# Designing a minibinder for a Heliomicrobium HPt domain

The target is an HPt domain-containing protein from Heliomicrobium.

Target sequence: MSLERLCDEEVIDRKAVISLLKDVDPKESRELFVRLVEIYLKETPKRIKALAEAFATGSSAEARQSAHSLKSSSAMLGIYKVAELSRQIEQYAKDGALAEAYAIQAALERECDRACACLRLIRDSGFPTVNP

Starting binder: MSASRRIILFAIDFLFDVIEDYFEYLRENGDPGRTFAEYYKSDLEIAAALLEAGGPPGEAERILDFIENGDDAEDLRRWARRLRRRVERSR

In silico complex, binder last:
């Protein structure tokens, strides 16, 4: 079963994953993909929770850090909607515009839920090969 | 450049991004209340996974040791700079 059949391309752009993995030996590329998905699934809920807590306490610093980590990990896996929303939150937090950052929170959470649901399907299917 | 070199350089760039974010955080906020390793553990695990796939034995282990021991982020930065230079010179 191909990655495209498990997840909409607009949620996870498989070209990003293909690009990352094409330079790795085939034996190692599957293991790397498995590991990255496992880290993302484990850590993204924690980052979302930390972000919500940062907004609740008015901490631009904590919001910025959580958004930075979400942006980087999401972009690596082709989860570009999450990466873009995270980038916006990070920039607003850096600018001290926490209200503007907070306004993005609901959309970010929805896109993270969509991405993690797709990644769980990928994991539960036994991690299909990532083909061009 | 070889396939392994590209993923290793990608891992190093990812690691520098994490380290730079930490020092920016310190500059703006002072004491974070958590160590660098505690704050960025998952990002460091990603960097280690990328280096493992890229192939130089032991380099990923350095990052994992950093997480376990809580070494100075400046030491990790210096190590990453040296690794990058070695990889770029080796073509």
């Amino acid at each position: 079963m191909s990655l495209e059949r498990l997840c909409d391309e607009e949620v996870i752009d498989r070209k990003a994953v293909i690009s990352l993995l094409k330079d790795v030996d085939p034996k190692e590329s599957r293991e790397l993909f498995v590991r990255l998905v496992e880290i993302y699934l484990k850590e993204t809920p924690k980052r979302i929770k930390a972000l919500a807590e940062a907004f609740a306490t008015g901490s631009s610093a904590e919001a910025r850090q959580s958004a930075h980590s979400l942006k980087s990990s999401s972009a690596m896996l082709g989860i570009y909607k999450v990466a873009e929303l995270s980038r916006q939150i990070e920039q607003y937090a850096k600018d001290g515009a926490l209200a503007e950052a907070y306004a993005i929170q609901a959309a970010l959470e929805r896109e993270c839920d969509r991405a993690c649901a797709c990644l769980r399907l990928i994991r539960d299917s036994g991690f299909p090969t990532v083909n061009p | 450049m070889s396939a392994s070199r590209r993923i290793i350089l990608f891992a190093i760039d990812f690691l520098f991004d994490v380290i730079e974010d930490y020092f920016e955080y310190l500059r703006e906020n002072g004491d974070p209340g958590r160590t660098f390793a505690e704050y960025y553990k998952s990002d460091l695990e990603i960097a280690a996974a990328l280096l493992e796939a890229g192939g130089p034995p032991g380099e990923a282990e350095r990052i994992l040791d950093f997480i376990e021991n809580g070494d100075d982020a400046e030491d990790l930065r210096r190590w990453a700079r040296r690794l990058r230079r070695r990889v770029e010179r080796s073509r």

All structures and binding outcomes here come from computation, not measurement.

## Step 1: methionine in place of Ala3, lysine in place of Glu24, glutamate in place of Ala53

With these three binder mutations, predicted binding is far weaker, so the starting sequence stays as the working design. Lys24 trades a salt bridge with the target's Lys94 for a like-charge encounter. Glu53 pairs with target Arg35, but sits near target Glu31 and leaves target Val24, while Met3 gives up packing against target Asp23. Charge repulsion is a plausible cause, though the three effects cannot be separated.

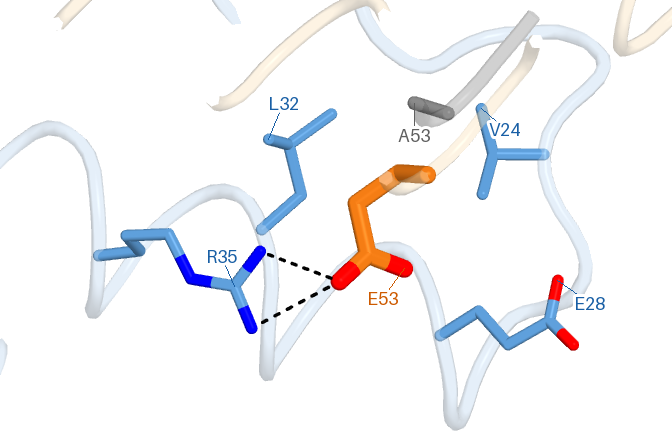
Glutamate in place of Ala53 near target Val24, Glu28, Leu32 and Arg35, with the old side chain gray, the new one orange and the target blue. Here and below, any dashes link polar atoms that lie close in one sampled model; the text counts only contacts that most of the models share.

## Step 2: lysine in place of Asp17, isoleucine in place of Leu50

This pair is predicted to bind worse and is dropped. Asp17, on the binder's first helix, hydrogen-bonds to the target's His68 and Ser72, whereas the long, positive lysine only grazes the histidine. On the second helix, Ile50 keeps target Met76 but loses target Leu32. Either loss could matter.

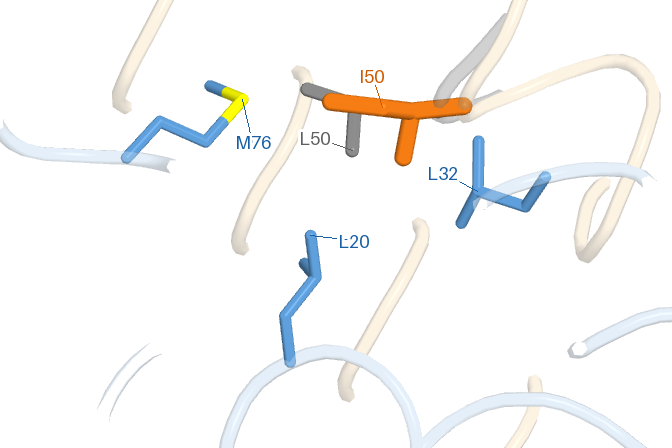
Isoleucine in place of Leu50, with target Leu20, Leu32 and Met76.

## Step 3: alanine in place of Asp21, valine in place of Glu45, tryptophan in place of Ala49

Predicted binding is about the same, and the working design stands. Ala21 gives up a salt bridge with the target's Arg64 but also escapes the like charge of target Glu90, so the two may cancel. Trp49 adds packing on target Ile39, while position 45 hardly engages the target in either form.

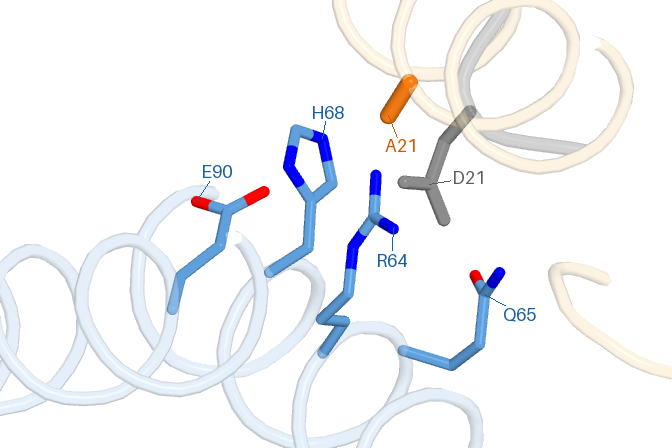
Alanine in place of Asp21, with target Arg64, Gln65, His68 and Glu90.

## Step 4: lysine in place of Arg6, glutamine in place of Leu50

The result is predicted to bind much worse and is discarded. The binder shifts on the target, and Lys6 lies against hydrophobic residues instead of forming arginine's salt bridge with target Asp23. Gln50 loses leucine's packing on target Leu32 and Met76. A polar amide probably suits that greasy patch poorly, although the lost bridge may contribute too.

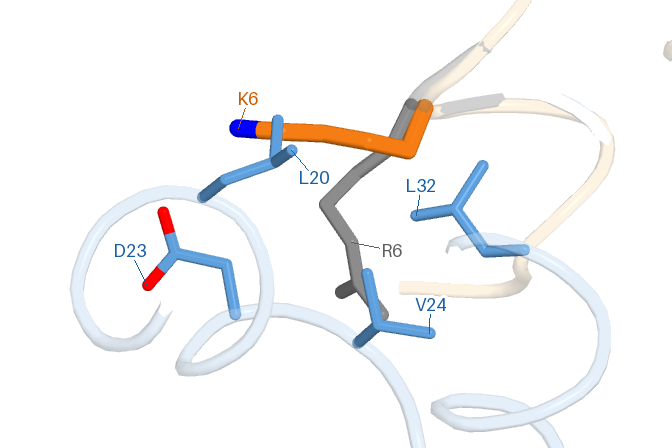
Lysine in place of Arg6, with the old binder laid onto the new pose, near target Leu20, Asp23, Val24 and Leu32.

## Step 5: tyrosine in place of Phe14, methionine in place of Glu45

There is little change in predicted binding, so neither mutation is kept. Phe14 packs on the target's Ser72 and Met76, while tyrosine retains only the serine. Met45 just brushes target Ile39, so its hydrophobic side chain seems to find little to bury against.

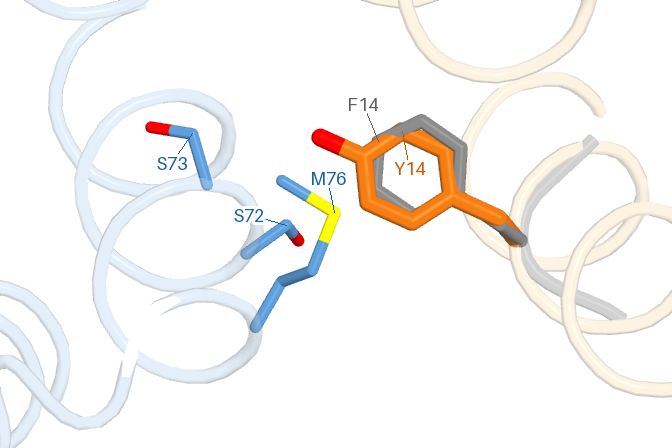
Tyrosine in place of Phe14, beside target Ser72, Ser73 and Met76.

## Step 6: phenylalanine in place of Tyr40, methionine in place of Leu50, tyrosine in place of Ala53

Predicted binding becomes far weaker, and the set is rejected. Phe40 loosens against the target's Gln65, and Met50 loses target Leu32. The large Tyr53 spreads across target Glu31, Leu32 and Arg35. Binder Asp17 and Asp21 also lose polar contacts, which might mean the added bulk disturbs how the whole binder sits.

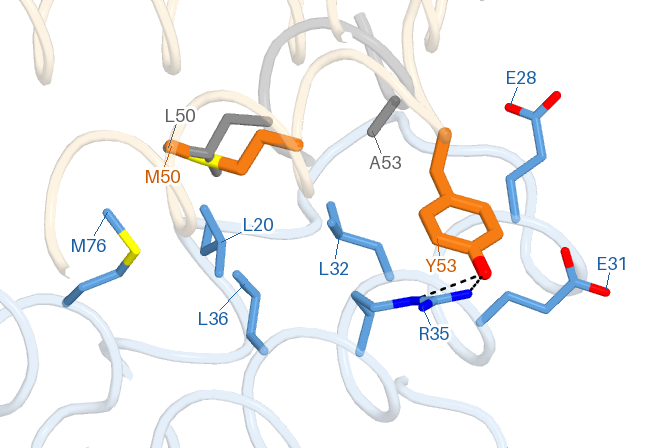
Tyrosine in place of Ala53 and methionine in place of Leu50, near target Glu31, Leu32, Arg35 and Met76.

## Step 7: phenylalanine in place of Tyr40, isoleucine in place of Ala53

This variant is predicted to bind far worse and is also set aside. Phe40 still packs on the target's Gln65, while Ile53 leaves target Val24 and presses a hydrophobic group against target Glu28 and Glu31. Every larger residue tried at position 53 has accompanied a steep decline, suggesting that it should stay small. The missing hydroxyl at position 40 is also a suspect here and in step 6.

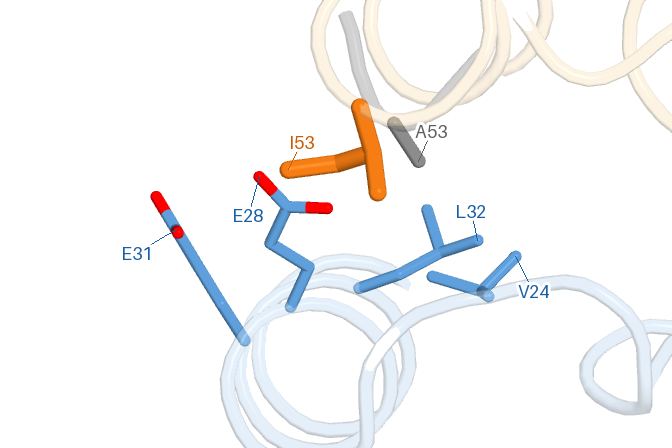
Isoleucine in place of Ala53, with target Val24, Glu28, Glu31 and Leu32.

## Step 8: tyrosine in place of Phe14, isoleucine in place of Leu50

Predicted binding holds roughly level, leaving the working design as it is. Tyr14 keeps both of phenylalanine's partners, target Ser72 and Met76, while Ile50 meets target Leu32 and Met76 only lightly. Since isoleucine is tolerated here, Lys17 looks the likelier cause of the decline in step 2.

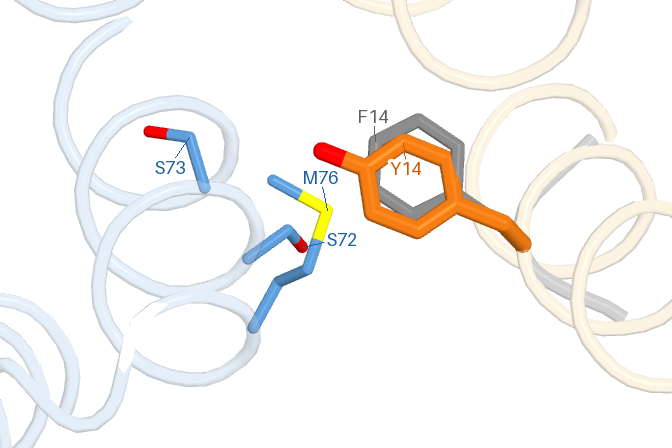
Tyrosine in place of Phe14, with target Ser72, Ser73 and Met76.

## Step 9: glutamine in place of Asp43, methionine in place of Ile46

The pair is predicted to bind better and becomes the working design. Asp43 has a salt bridge with the target's Arg47 and a hydrogen bond to target Ser69. The longer, neutral glutamine forgoes the bridge, but bonds to both the side chain and backbone of that serine and packs on target Ser72.

Met46 retains isoleucine's contacts with target Leu36, Ile39 and Met76, and also reaches target Tyr40 and Ser73. Its flexible, unbranched chain probably fills this pocket more completely. Both mutations are plausible contributors, and neither is tested alone.

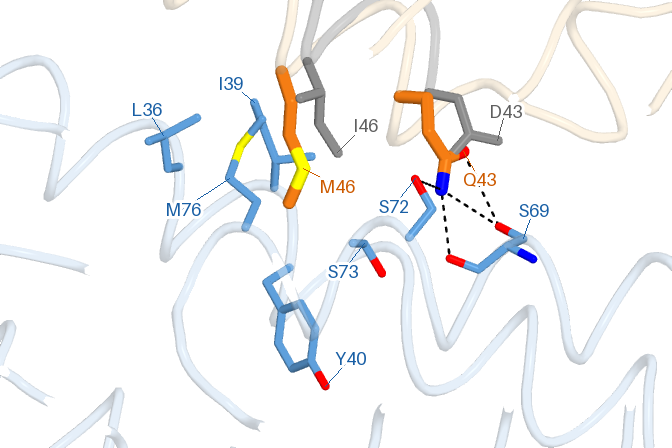
Methionine in place of Ile46 and glutamine in place of Asp43, with target Leu36, Ile39, Tyr40, Ser69, Ser72, Ser73 and Met76.

## Step 10: lysine in place of Tyr25, phenylalanine in place of Met46

Predicted binding is much weaker, so Tyr25 and Met46 stay. Lys25 loses tyrosine's hydrogen bond to the target's Glu62 but gains one to the backbone of target Ala61. Phe46 touches the same residues as methionine, so the contacts hardly explain so large a drop. A rigid ring may fit the pocket less comfortably.

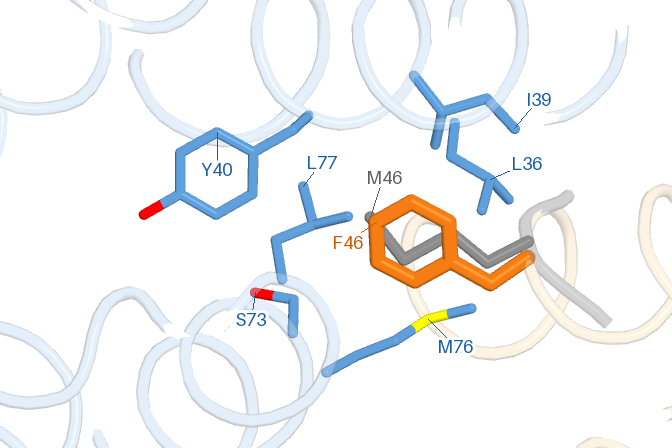
Phenylalanine in place of Met46, among target Leu36, Ile39, Tyr40, Ser73, Met76 and Leu77.

## Step 11: methionine in place of Ile7, arginine in place of Glu45, methionine in place of Leu50

This combination is predicted to bind far worse and is not kept. No reliable binding arrangement emerges, so only the old contacts offer clues. Ile7 and Leu50 cover the target's hydrophobic Leu20, Val24, Leu32 and Met76 between them. Glu45 now pairs with target Lys42, which arginine would be expected to repel.

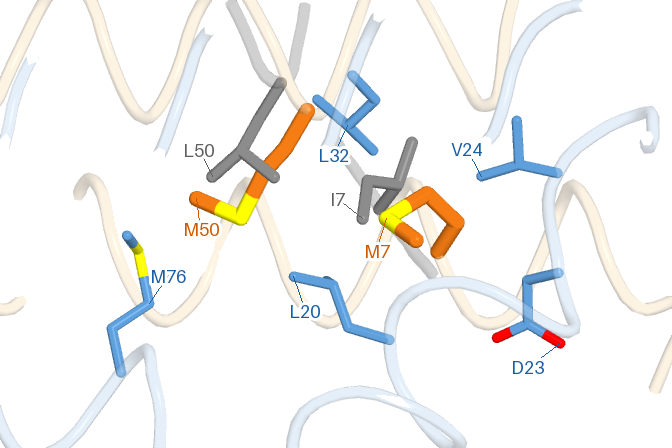
Methionine in place of both Leu50 and Ile7, near target Leu20, Asp23, Val24, Leu32 and Met76.

## Step 12: valine in place of Lys41, phenylalanine in place of Leu50

Predicted binding is far weaker, and both mutations are dropped. Val41 removes a like-charge pairing with the target's Lys42 but makes no lasting contact. The binder shifts, with Phe50 moving off target Leu20 and Leu32 toward target Leu36 and Ile39. The ring may be too bulky for leucine's site.

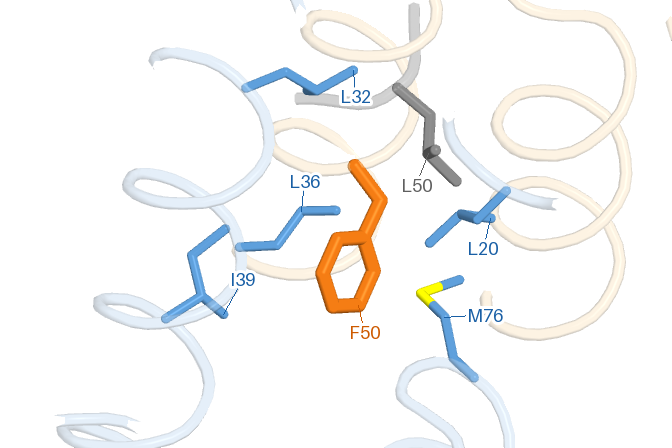
Phenylalanine in place of Leu50, with target Leu20, Leu32, Leu36, Ile39 and Met76.

## Step 13: phenylalanine in place of Tyr22, alanine in place of Glu38

The design is predicted to bind much worse, so these are left out. Tyr22 only skims the target's Gln65, and Glu38 likewise target Arg47, yet the variant settles into no dependable pose. Such faint contacts do not explain the result.

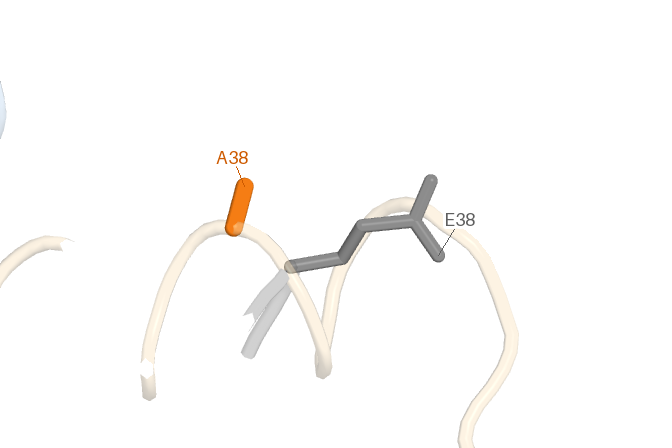
Alanine in place of Glu38, with no target residue close enough to draw.

## Step 14: asparagine in place of Asp21, alanine in place of Tyr25, isoleucine in place of Leu50

Predicted binding is stronger, and all three mutations join the working design. Asn21 stays against the target's His68, shedding both the salt bridge with target Arg64 and the like charge near target Glu90. Ala25 gives up tyrosine's contacts and packs on that arginine, which now pairs with the binder's Glu24 and Glu28. Removing the ring may let this end of the helix settle closer.

Ile50 keeps leucine's partners, target Leu20, Leu32 and Met76. Given step 8, the gain more likely comes from the other two mutations, though none is isolated.

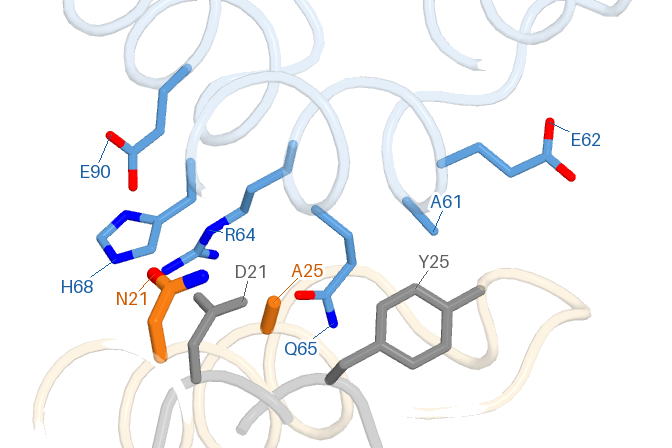
Asparagine in place of Asp21 and alanine in place of Tyr25, with target Ala61, Glu62, Arg64, Gln65, His68 and Glu90.

## Step 15: tyrosine in place of Ala3, tyrosine in place of Phe14, valine in place of Ile50

Predicted binding is essentially unchanged, and nothing is carried forward. Tyr14 adds hydrogen bonds to the target's Ser72, but binder Gln43 loses its own bond to that serine. Tyr3 leaves target Asp23, and the shorter Val50 scarcely reaches target Leu32 and Met76. Gains and losses may balance.

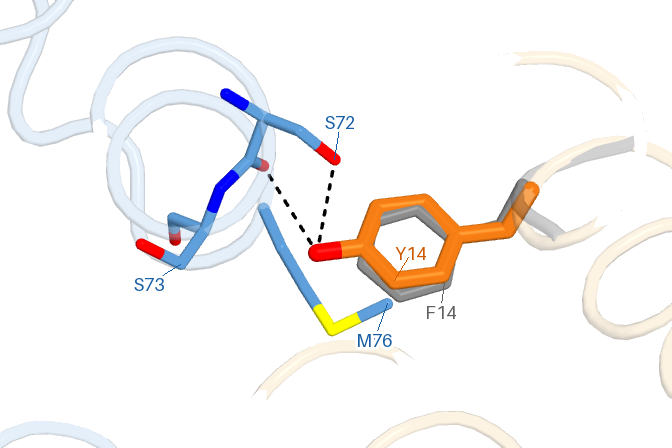
Tyrosine in place of Phe14, near target Ser72, Ser73 and Met76.

## Step 16: methionine in place of Phe10, leucine in place of Phe14, valine in place of Glu45

The variant is predicted to bind about as well as the working design, which is retained. Met10 keeps the target's Leu20 but loses target Met76, which Leu14 still covers, so aromatic rings seem optional here. Val45 keeps packing on target Ile39 while removing both attraction to target Lys42 and repulsion from target Glu43.

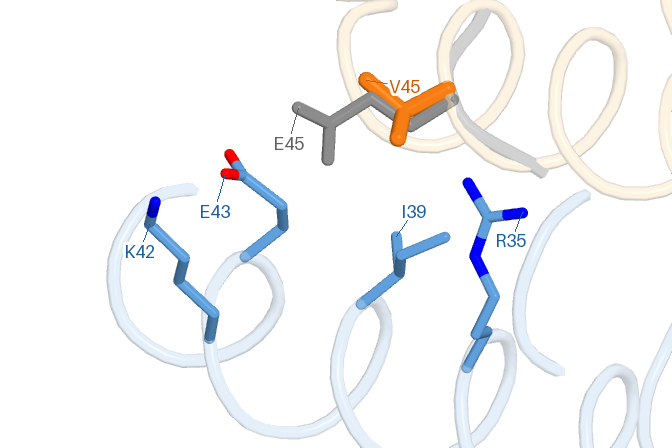
Valine in place of Glu45, with target Arg35, Ile39, Lys42 and Glu43.

## Step 17: tyrosine in place of Arg34, leucine in place of Tyr40

Far weaker predicted binding rules this pair out. Arg34, in a binder loop, forms a salt bridge with the target's Glu53. By now the binder's Tyr40 hydrogen-bonds to target Gln65 and packs on target His68 and Ser69. Neither replacement keeps a stable contact, and binder Asn29 and Pro32 also lose contacts. Leucine lacks both tyrosine's reach and its hydroxyl, which probably matters on this polar surface.

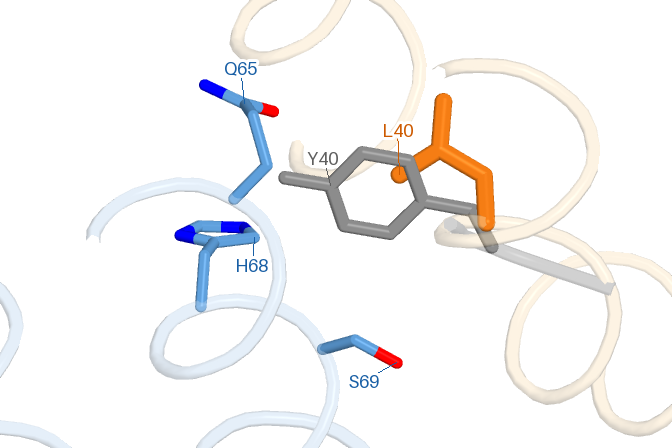
Leucine in place of Tyr40, with target Gln65, His68 and Ser69.

## Step 18: asparagine in place of Lys41, leucine in place of Gln43

These mutations are predicted to bind worse and are not adopted. Asn41 looks helpful, escaping the target's Lys42 and Lys46 and hydrogen-bonding to target Glu43. Leu43, however, lies against target Ser69, Ser72 and Ser73 without being able to form glutamine's hydrogen bonds. Covering those hydroxyls with a nonpolar side chain is the likelier cost.

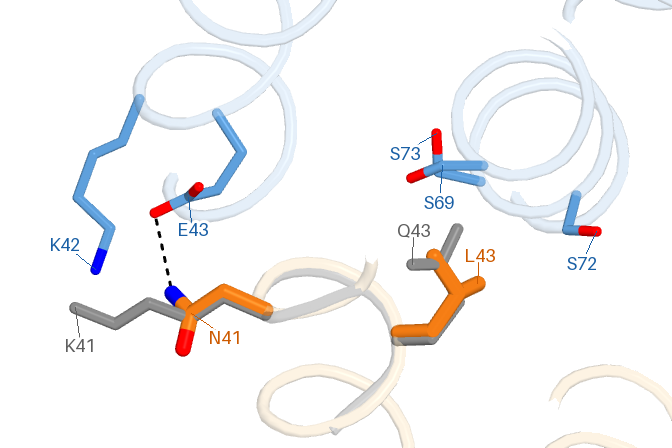
Leucine in place of Gln43 and asparagine in place of Lys41, with target Lys42, Glu43, Ser69, Ser72 and Ser73.

## The final design and what the target wants

The best design is the one from step 14, carrying Asn21, Ala25, Gln43, Met46 and Ile50. It is predicted to bind far better than the start, with a confidently modelled interface.

Final binder: MSASRRIILFAIDFLFDVIENYFEALRENGDPGRTFAEYYKSQLEMAAAILEAGGPPGEAERILDFIENGDDAEDLRRWARRLRRRVERSR

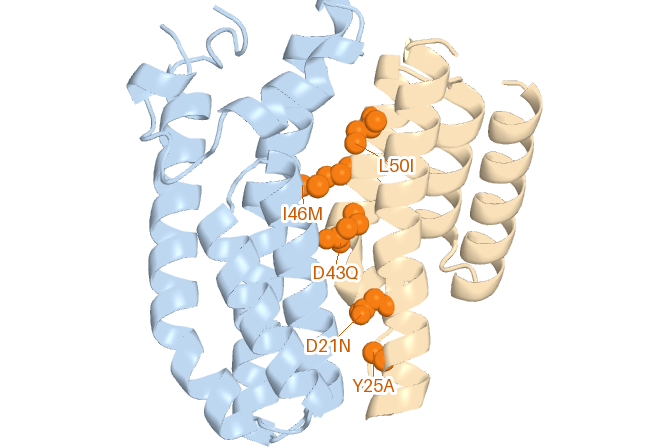
The final complex, with the target pale blue, the binder pale orange and the side chains that differ from the start as orange spheres.

Because mutations always come in groups, preferences at single positions are inferences. Over the target's hydrophobic patch around Leu20, Leu32, Leu36 and Met76, the predictions favor flexible methionine at binder position 46 and isoleucine or leucine at 50, where valine is also tolerated. Binder Ile7, Phe10 and Phe14 extend this nonpolar cover, and the two rings appear replaceable by other hydrophobic side chains.

Along the target's polar stretch from Gln65 to Ser72, they favor hydrogen-bonding partners: the binder's Asp17, Tyr40 and Gln43. Near target Arg64, the preferred combination is neutral Asn21 and small Ala25, with binder Glu24 and Glu28 supplying negative charge. Binder Arg6 and Arg34 provide further salt bridges.

The predictions argue against lysine at binder positions 17 and 24, phenylalanine at 46, glutamine, methionine or phenylalanine at 50, and anything larger than alanine at 53. They also disfavor purely hydrophobic replacements for the binder's Tyr40 and Gln43.